A histidine on a loop of the target, a HIT family protein, lies where both contacting helices of this 93-residue minibinder can reach it. Beside it, strands and a helix form a largely nonpolar surface bordered by charged side chains. All structures and outcomes described here are computed predictions, and none comes from an assay.

Target sequence: MIDGCKFCALSASPEALIVGSVYVLPDAYPVTPHHVLVIPLRHCSDYFEMTQVELTDTHRALQRLRACLVRDGVEGFNVGWNCGDAAGQTVCHAHCHLIPRRLGDMVDPTGGVRGVIPWRQKYAAMESAPSHSSSVTGSAVGL

Starting binder: SNNLTFEERYEKFRAPYSLRMLKKTIEQLEKMKDIEKIRKKVRDLKIILKEMERLKAWLDKKGFKKYKKLKKKGEKLVKKLDKKLEAAKAAAN

Predicted complex (target, then binder):
């Protein structure tokens, strides 16, 4: 546990759902309904510092969460970590994003996580840069 | 919780957040004027209302009272906006 680390402190929250060496927490600014984080209890800086046990427990948590969400009609998922400032990591404690997806939640989801660079999302991204239209997507869920 | 499966713990965990999402979606729709944005957000509202029929069992007493009010409001809003969306579709044809 590291003093001042948000995710170290939140592991003791009544909102934390413990799964072995990791815990599940709702994302404060969900991309889609039921976007959650899977976070190791131990303070480690990113995905690459996680132990094999922590990675195994993360996979277990993700599989159980997926099973529940699929029953609710969730049709897909984006799963990933931001590792380092250059990739947009803002809290220096490893956290896996599980982002539930439904058909129609955006115009064209093709490319998936390639969209971390928005104009490179499509496989033919070397064509003209796409004009990404703003659309109202899912509500933010406050913690 | 005693004797809860992981799946039950997860439903209990997300019920209050789904309720907040229901409230926020209704508030956003009440202010929304763009017909295409309304079409997409009404779909979200319908999904949340359907989810809450199951998740309401996990709400505490205060949350359930809030849910009953929001359900009634949400269902009225769906009816109103479905008529608006049908009228807009007819005008475009």
């Amino acid at each position: 546990m590291i003093d001042g680390c948000k995710f170290c402190a939140l592991s003791a929250s009544p909102e934390a759902l413990i799964v072995g060496s990791v815990y599940v927490l709702p994302d404060a600014y969900p991309v889609t309904p039921h976007h959650v984080l899977v976070i190791p209890l131990r303070h480690c800086s990113d995905y690459f510092e996680m132990t094999q046990v922590e990675l195994t427990d993360t996979h277990r948590a993700l599989q159980r969460l997926r099973a529940c969400l699929v029953r609710d009609g969730v049709e897909g998922f984006n799963v990933g970590w931001n590792c380092g400032d250059a990739a947009g990591q803002t809290v220096c404690h490893a956290h896996c994003h599980l982002i539930p997806r439904r058909l129609g939640d955006m115009v064209d989801p093709t490319g998936g996580v390639r969209g971390v660079i928005p104009w490179r999302q499509k496989y033919a991204a070397m064509e003209s840069a796409p004009s990404h239209s703003s659309s109202v997507t899912g509500s933010a869920v406050g913690l | 919780s005693n004797n809860l499966t992981f799946e039950e713990r997860y439903e209990k965990f997300r019920a209050p957040y789904s309720l907040r999402m229901l409230k926020k979606t209704i508030e956003q729709l009440e202010k929304m004027k763009d017909i295409e944005k309304i079409r997409k957000k009404v779909r979200d509202l319908k999904i949340i209302l359907k989810e809450m029929e199951r998740l309401k069992a996990w709400l505490d007493k205060k949350g359930f009272k809030k849910y009953k009010k929001l359900k009634k409001k949400g269902e009225k809003l769906v009816k109103k906006l479905d008529k608006k969306l049908e009228a807009a579709k007819a005008a475009a044809n």

That histidine is His34. In the starting model, binder helix 1 lays Phe6, Tyr10 and Phe13 around target Leu17, while helix 2 reaches target His34, Asp72 and Arg102. Each variant makes one binder substitution in the running best, initially the starting design.

## Variant 1: R20T

Binder Arg20, on helix 1, has no steady contact with the target. R20T scores about level with the running best and is not kept. Threonine makes no steady contact either, although the pose shifts: binder Tyr17 reaches target Pro33, while contacts with target Val19, His34 and Arg102 drop away.

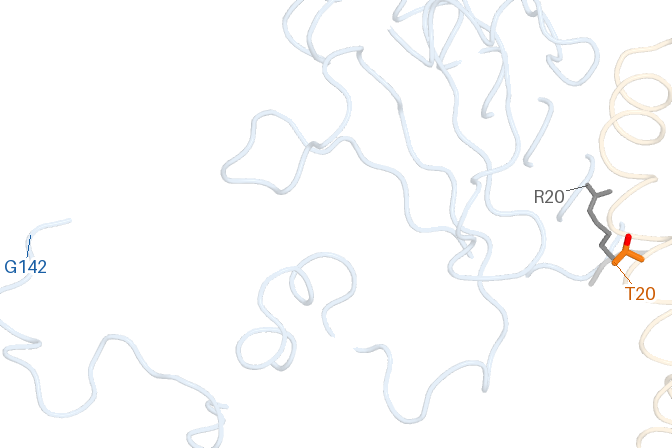
R20T is shown with target Gly142, with the old side chain in gray, the new one in orange and the target in blue. Each close-up shows one of several predicted models, with close polar atoms joined by dashes; the text counts only contacts that most of the models share.

## Variant 2: K37I

K37I replaces a helix 2 lysine that does not engage the target. The prediction hardly moves, so lysine stays. Isoleucine is also out of contact, and new packing elsewhere, of binder Asp44 on target Pro33 and binder Glu51 on target His34, brings no clear benefit.

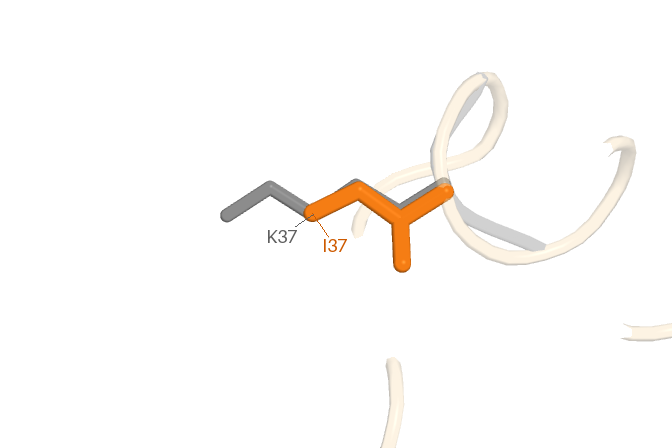
K37I is shown with the old binder laid onto the new pose and no target residue near enough to draw.

## Variant 3: I47T

Binder Ile47, on helix 2, rests against target Arg102. The calculation is indifferent to I47T, which is set aside. The smaller threonine only grazes Arg102, suggesting that this packing contributes little here.

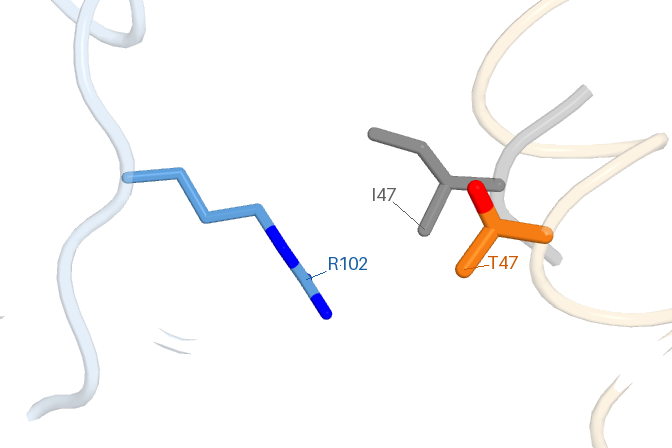
I47T is shown beside target Arg102.

## Variant 4: R9Y

Binder Arg9, on helix 1, lies against target Leu17 and hydrogen-bonds to the backbone of target Ile18. R9Y is predicted to impair binding and is dropped. No reliable pose emerges, so the tyrosine's contacts cannot be described. A rigid ring may be unable to reproduce the flexible arginine's hold on the strand.

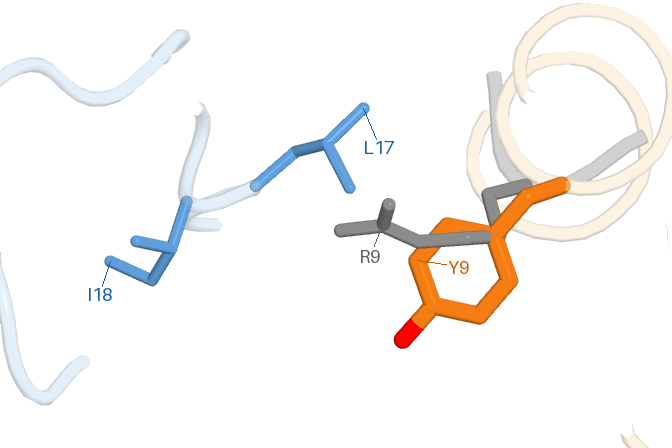
R9Y is shown with target Leu17 and Ile18.

## Variant 5: L55F

L55F enlarges a helix 2 leucine that has no steady target partner. The variant scores above the starting design and becomes the running best. Phenylalanine brushes target His34, and binder Glu51 now packs against that histidine too. The larger side chain may improve the fit around the loop, though its direct contact is light.

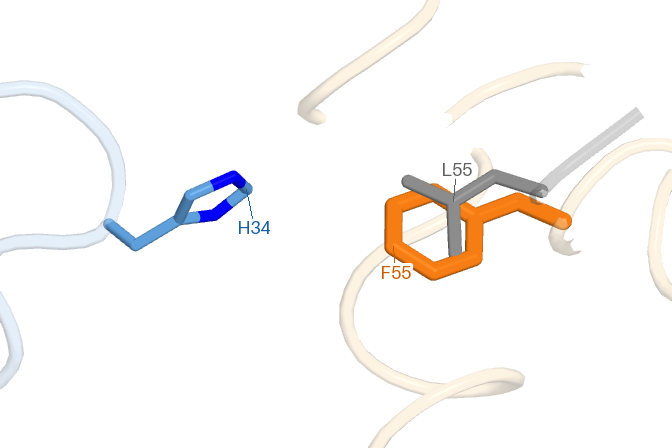
L55F is shown near target His34.

## Variant 6: Y17F

In the running best, binder Tyr17 on helix 1 sits against target Pro26. Removing its hydroxyl with Y17F gives a predicted loss, so tyrosine stays. Phenylalanine still meets Pro26, and the contacts do not explain the result. The starting model's hydrogen bond from Tyr17 to target Glu15 is no longer a steady contact even before this substitution.

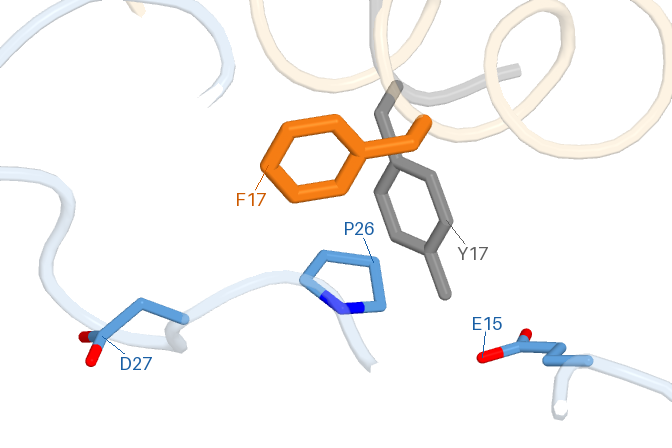
Y17F is shown with target Glu15, Pro26 and Asp27.

## Variant 7: Y17D

Y17D exchanges the same ring, resting on target Pro26, for a short acidic side chain. It is disfavored by the calculation and discarded. Aspartate makes no steady target contact, which may contribute, although Y17F shows that keeping the Pro26 contact is not sufficient.

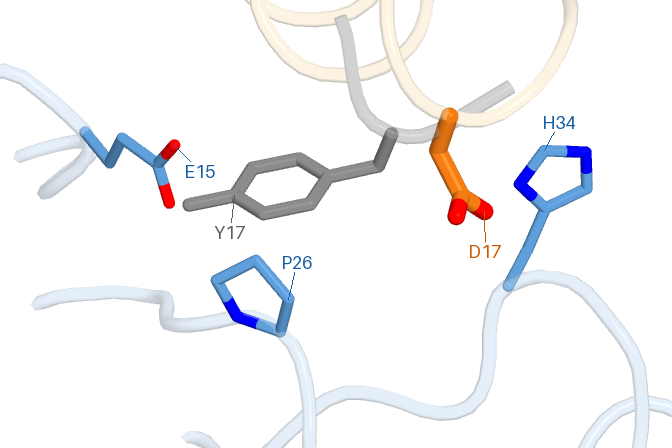
Y17D is shown with target Glu15, Pro26 and His34.

## Variant 8: E11D

Binder Glu11, on helix 1, has no lasting target contact. E11D, which shortens the side chain and preserves its charge, is predicted to be neutral and is not adopted. Aspartate likewise finds no partner.

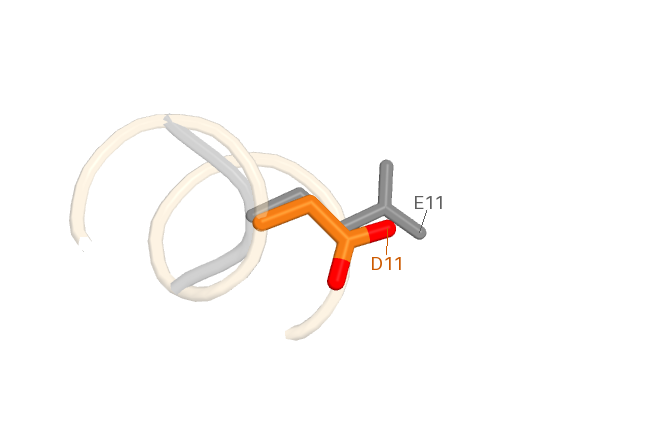
E11D is shown with no target residue close enough to draw.

## Variant 9: E51A

Binder Glu51, on helix 2, hydrogen-bonds to and packs against target His34, but also lies near the negative charge of target Asp72. E51A is predicted to improve binding and joins L55F in the running best.

Alanine only skims His34. Binder Arg43 and Ile47 gain contacts with target Gly104 and Pro33, respectively, while helix 1 loses some packing and the salt bridge from its Arg14 to target Asp72. Relief of charge repulsion probably outweighs these losses: a hydrogen bond can cost more than it returns if it holds one acid beside another.

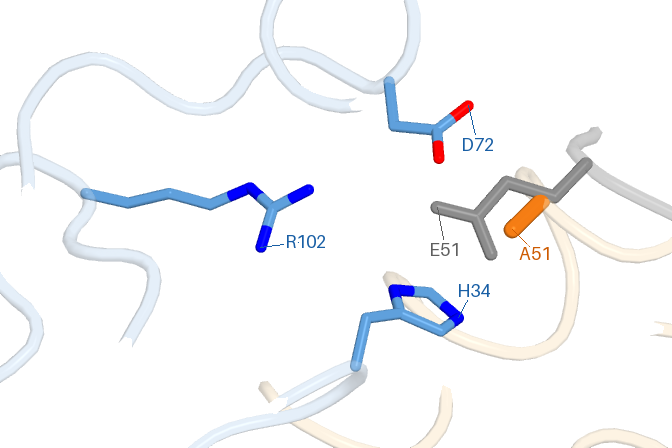
E51A is shown with target His34, Asp72 and Arg102.

## Variant 10: R14M

Binder Arg14, on helix 1, now lacks its salt bridge and simply leans on target His34. R14M is a predicted gain and is carried forward. Methionine nestles against target Pro26, His34 and Val36, and a flexible nonpolar chain plausibly suits this patch better than an unpaired charge. Elsewhere, binder Ser18 gains a hydrogen bond to target His34, binder Tyr17 gains one to the backbone of target Asp27, and binder Ile48 meets target Pro33.

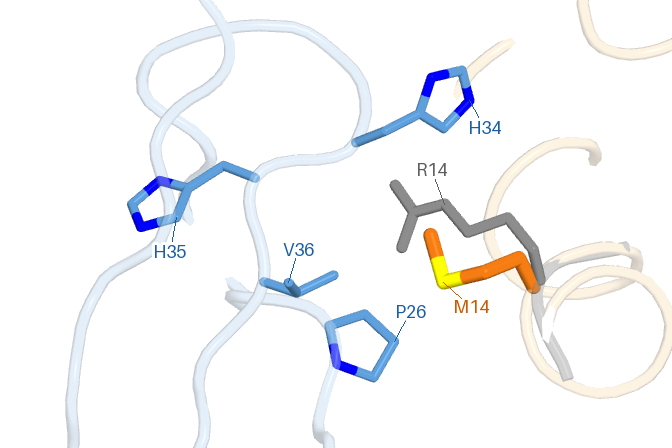
R14M is shown with target Pro26, His34, His35 and Val36.

## Variant 11: E11D

Binder Glu11 still has no steady partner when E11D is applied to the updated design. This time the substitution is favored by the calculation and enters the running best. Aspartate forms a salt bridge with target Arg71, although binder Arg9 now sits near the like charge of target Arg64. The intervening E51A and R14M may have adjusted the interface so that the bridge can form. A substitution's effect can depend on the sequence around it.

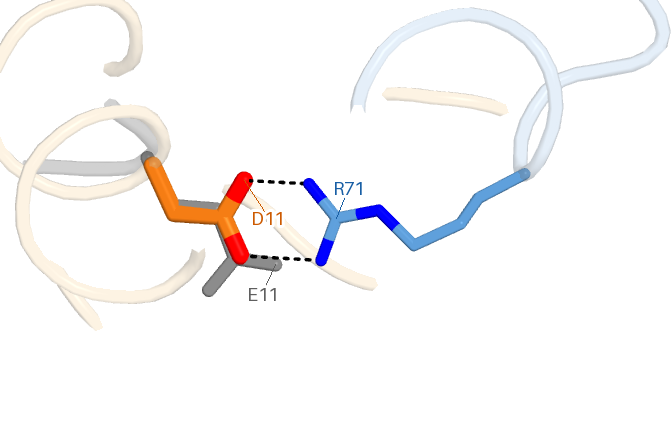
E11D is shown beside target Arg71.

## Variant 12: Y17D

Binder Tyr17 continues to rest on target Pro26. In this background Y17D scores on a par with the running best, which stays unchanged. Unlike in variant 7, aspartate maintains contact with Pro26. With binder Met14 also covering that proline, the interface may depend less on the tyrosine.

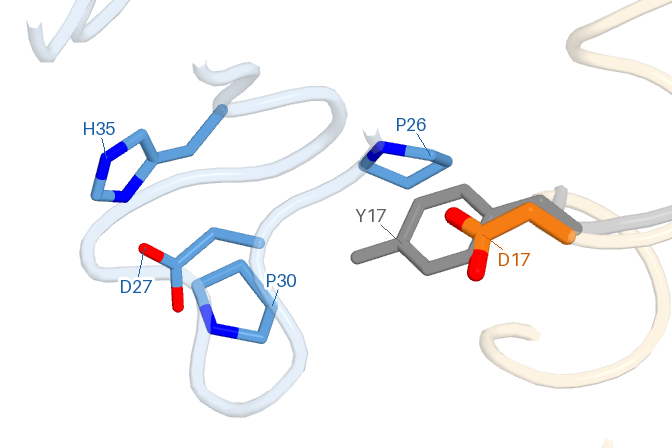
Y17D is shown with target Pro26, Asp27, Pro30 and His35.

## Variant 13: Y10M

Binder Tyr10, on helix 1, spans Leu17 on a target strand and Leu65 and Cys68 on the target helix. Y10M is expected to hurt and is not retained. Methionine touches the same residues plus target Arg64, but binder Phe6 loses its packing against target Leu17, Leu65 and Cys68. The tyrosine ring may help seat its aromatic neighbor, a role that new contacts farther along helix 1 apparently cannot replace.

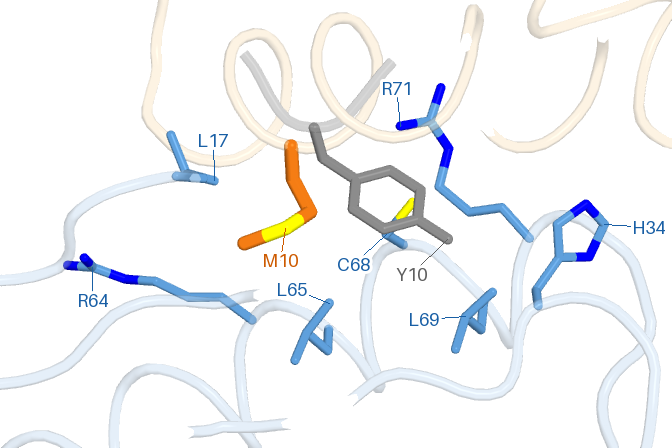
Y10M is shown with target residues including Leu17, Arg64, Leu65 and Cys68.

## Variant 14: A51V

Binder Ala51 makes only glancing contact with target His34 and Asp72. A51V leaves the prediction essentially unchanged, and alanine remains. Valine packs more fully against both, so there seems to be room for a somewhat larger uncharged group, but no reward for it.

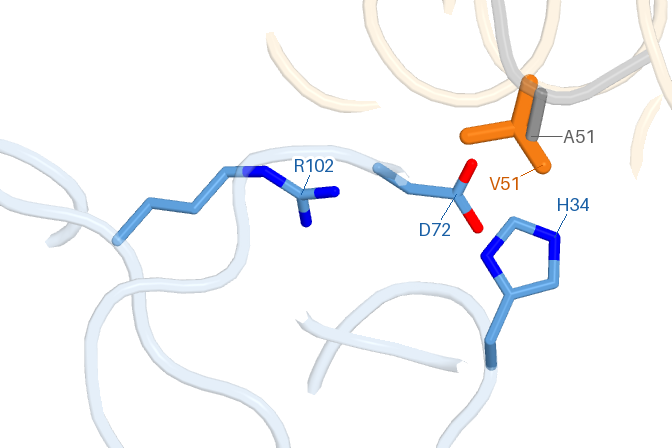
A51V is shown with target His34, Asp72 and Arg102.

## Variant 15: E7Q

Binder Glu7, on helix 1, lies along target Cys68 and Arg71. Removing its charge with E7Q yields neither a predicted gain nor a loss, so glutamate stays. Glutamine preserves both contacts, suggesting that the charge is dispensable here.

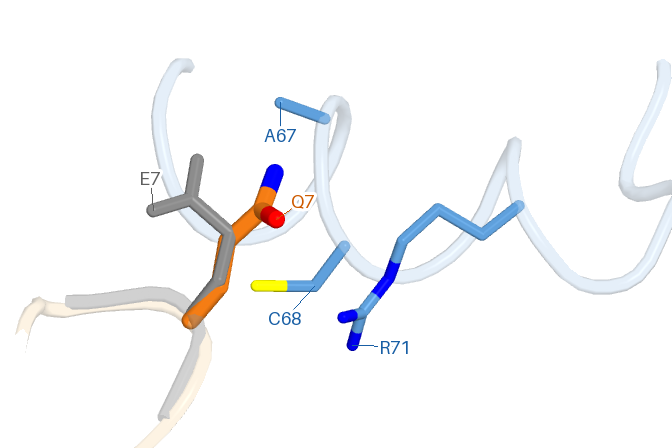
E7Q is shown with target Ala67, Cys68 and Arg71.

## Variant 16: Y17R

Y17R puts a long, positive side chain in place of the binder ring on target Pro26. The variant roughly ties with the running best and is not kept. Arginine retains that contact and forms a salt bridge with target Glu15, but binder Met14 loses touch with Pro26. These changes may offset each other.

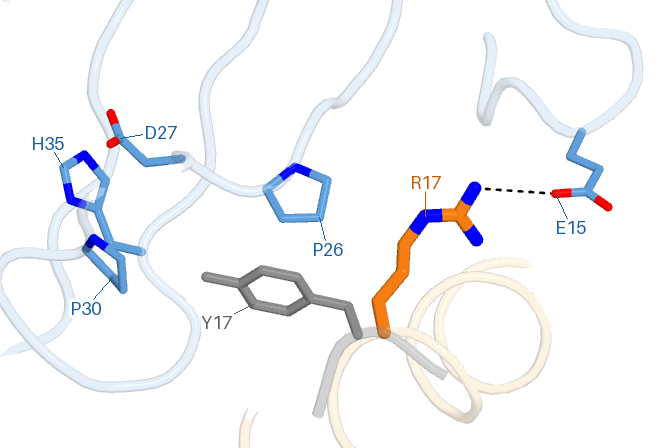
Y17R is shown with target Glu15, Pro26, Asp27, Pro30 and His35.

## Variant 17: M21R

Binder Met21, on helix 1, covers target Pro33 and His34. M21R makes no clear difference to the calculation, and methionine is retained. Arginine settles against target Pro30 instead, apparently an even trade.

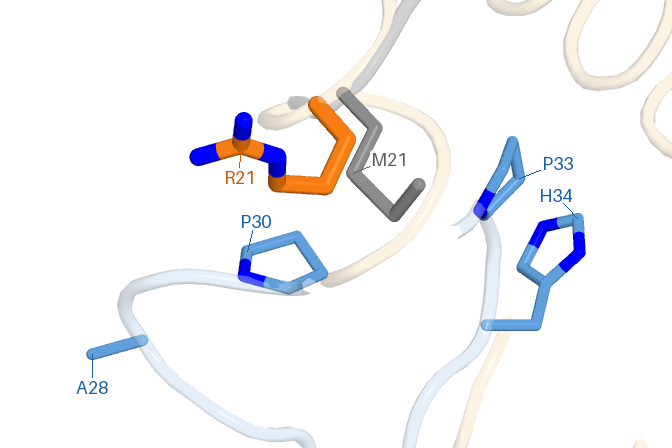
M21R is shown with target Ala28, Pro30, Pro33 and His34.

## Variant 18: A51E

A51E restores the original glutamate where binder Ala51 lightly touches target His34 and Asp72. It scores below the running best and is rejected. Glutamate recovers the hydrogen bond to His34 and a salt bridge with target Arg102, yet again brings its charge close to Asp72. Since alanine and valine both fare better, repulsion is the likely cost.

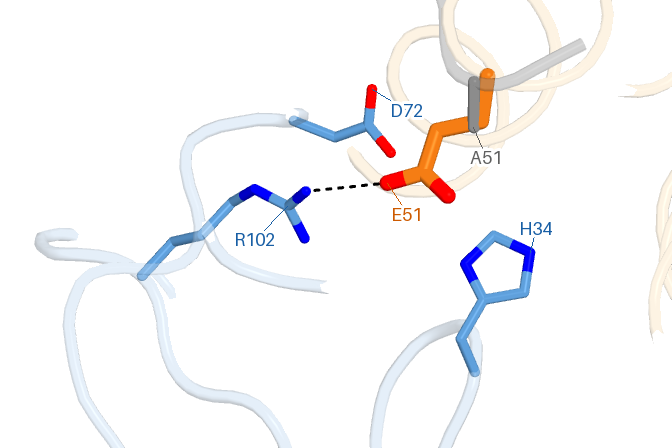
A51E is shown with target His34, Asp72 and Arg102.

## The final design and what the target wants

The overall best is variant 11, which combines E11D, R14M, E51A and L55F. It scores far above the starting design, and its interface is predicted with confidence.

Final binder: SNNLTFEERYDKFMAPYSLRMLKKTIEQLEKMKDIEKIRKKVRDLKIILKAMERFKAWLDKKGFKKYKKLKKKGEKLVKKLDKKLEAAKAAAN

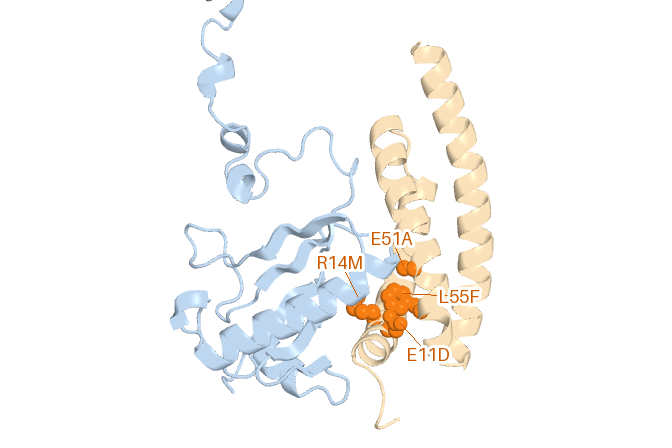
The final complex shows the target in pale blue and the binder in pale orange, with side chains that differ from the start as orange spheres.

The predictions favor a helix 1 that presents aromatic Phe6, Tyr10 and Phe13 to the nonpolar surface around target Leu17, although only Tyr10 is tested by substitution. Beside these, they favor arginine at binder position 9 to reach the backbone of target Ile18, and nonpolar methionine at position 14 against target Pro26, His34 and Val36. In that setting, aspartate at binder position 11 pairs with target Arg71.

On helix 2, the calculation prefers a small, uncharged residue at position 51 and phenylalanine at 55, both near target His34, while binder Arg54 supplies the modelled partner for target Asp72. Binder positions 7, 20, 21, 37 and 47 tolerate the substitutions tried. Position 17 is tolerant only in the later background, making tyrosine the safer choice. The changes to avoid, by these predictions, are tyrosine at binder position 9, methionine at 10, and glutamate at 51, where it faces another acid.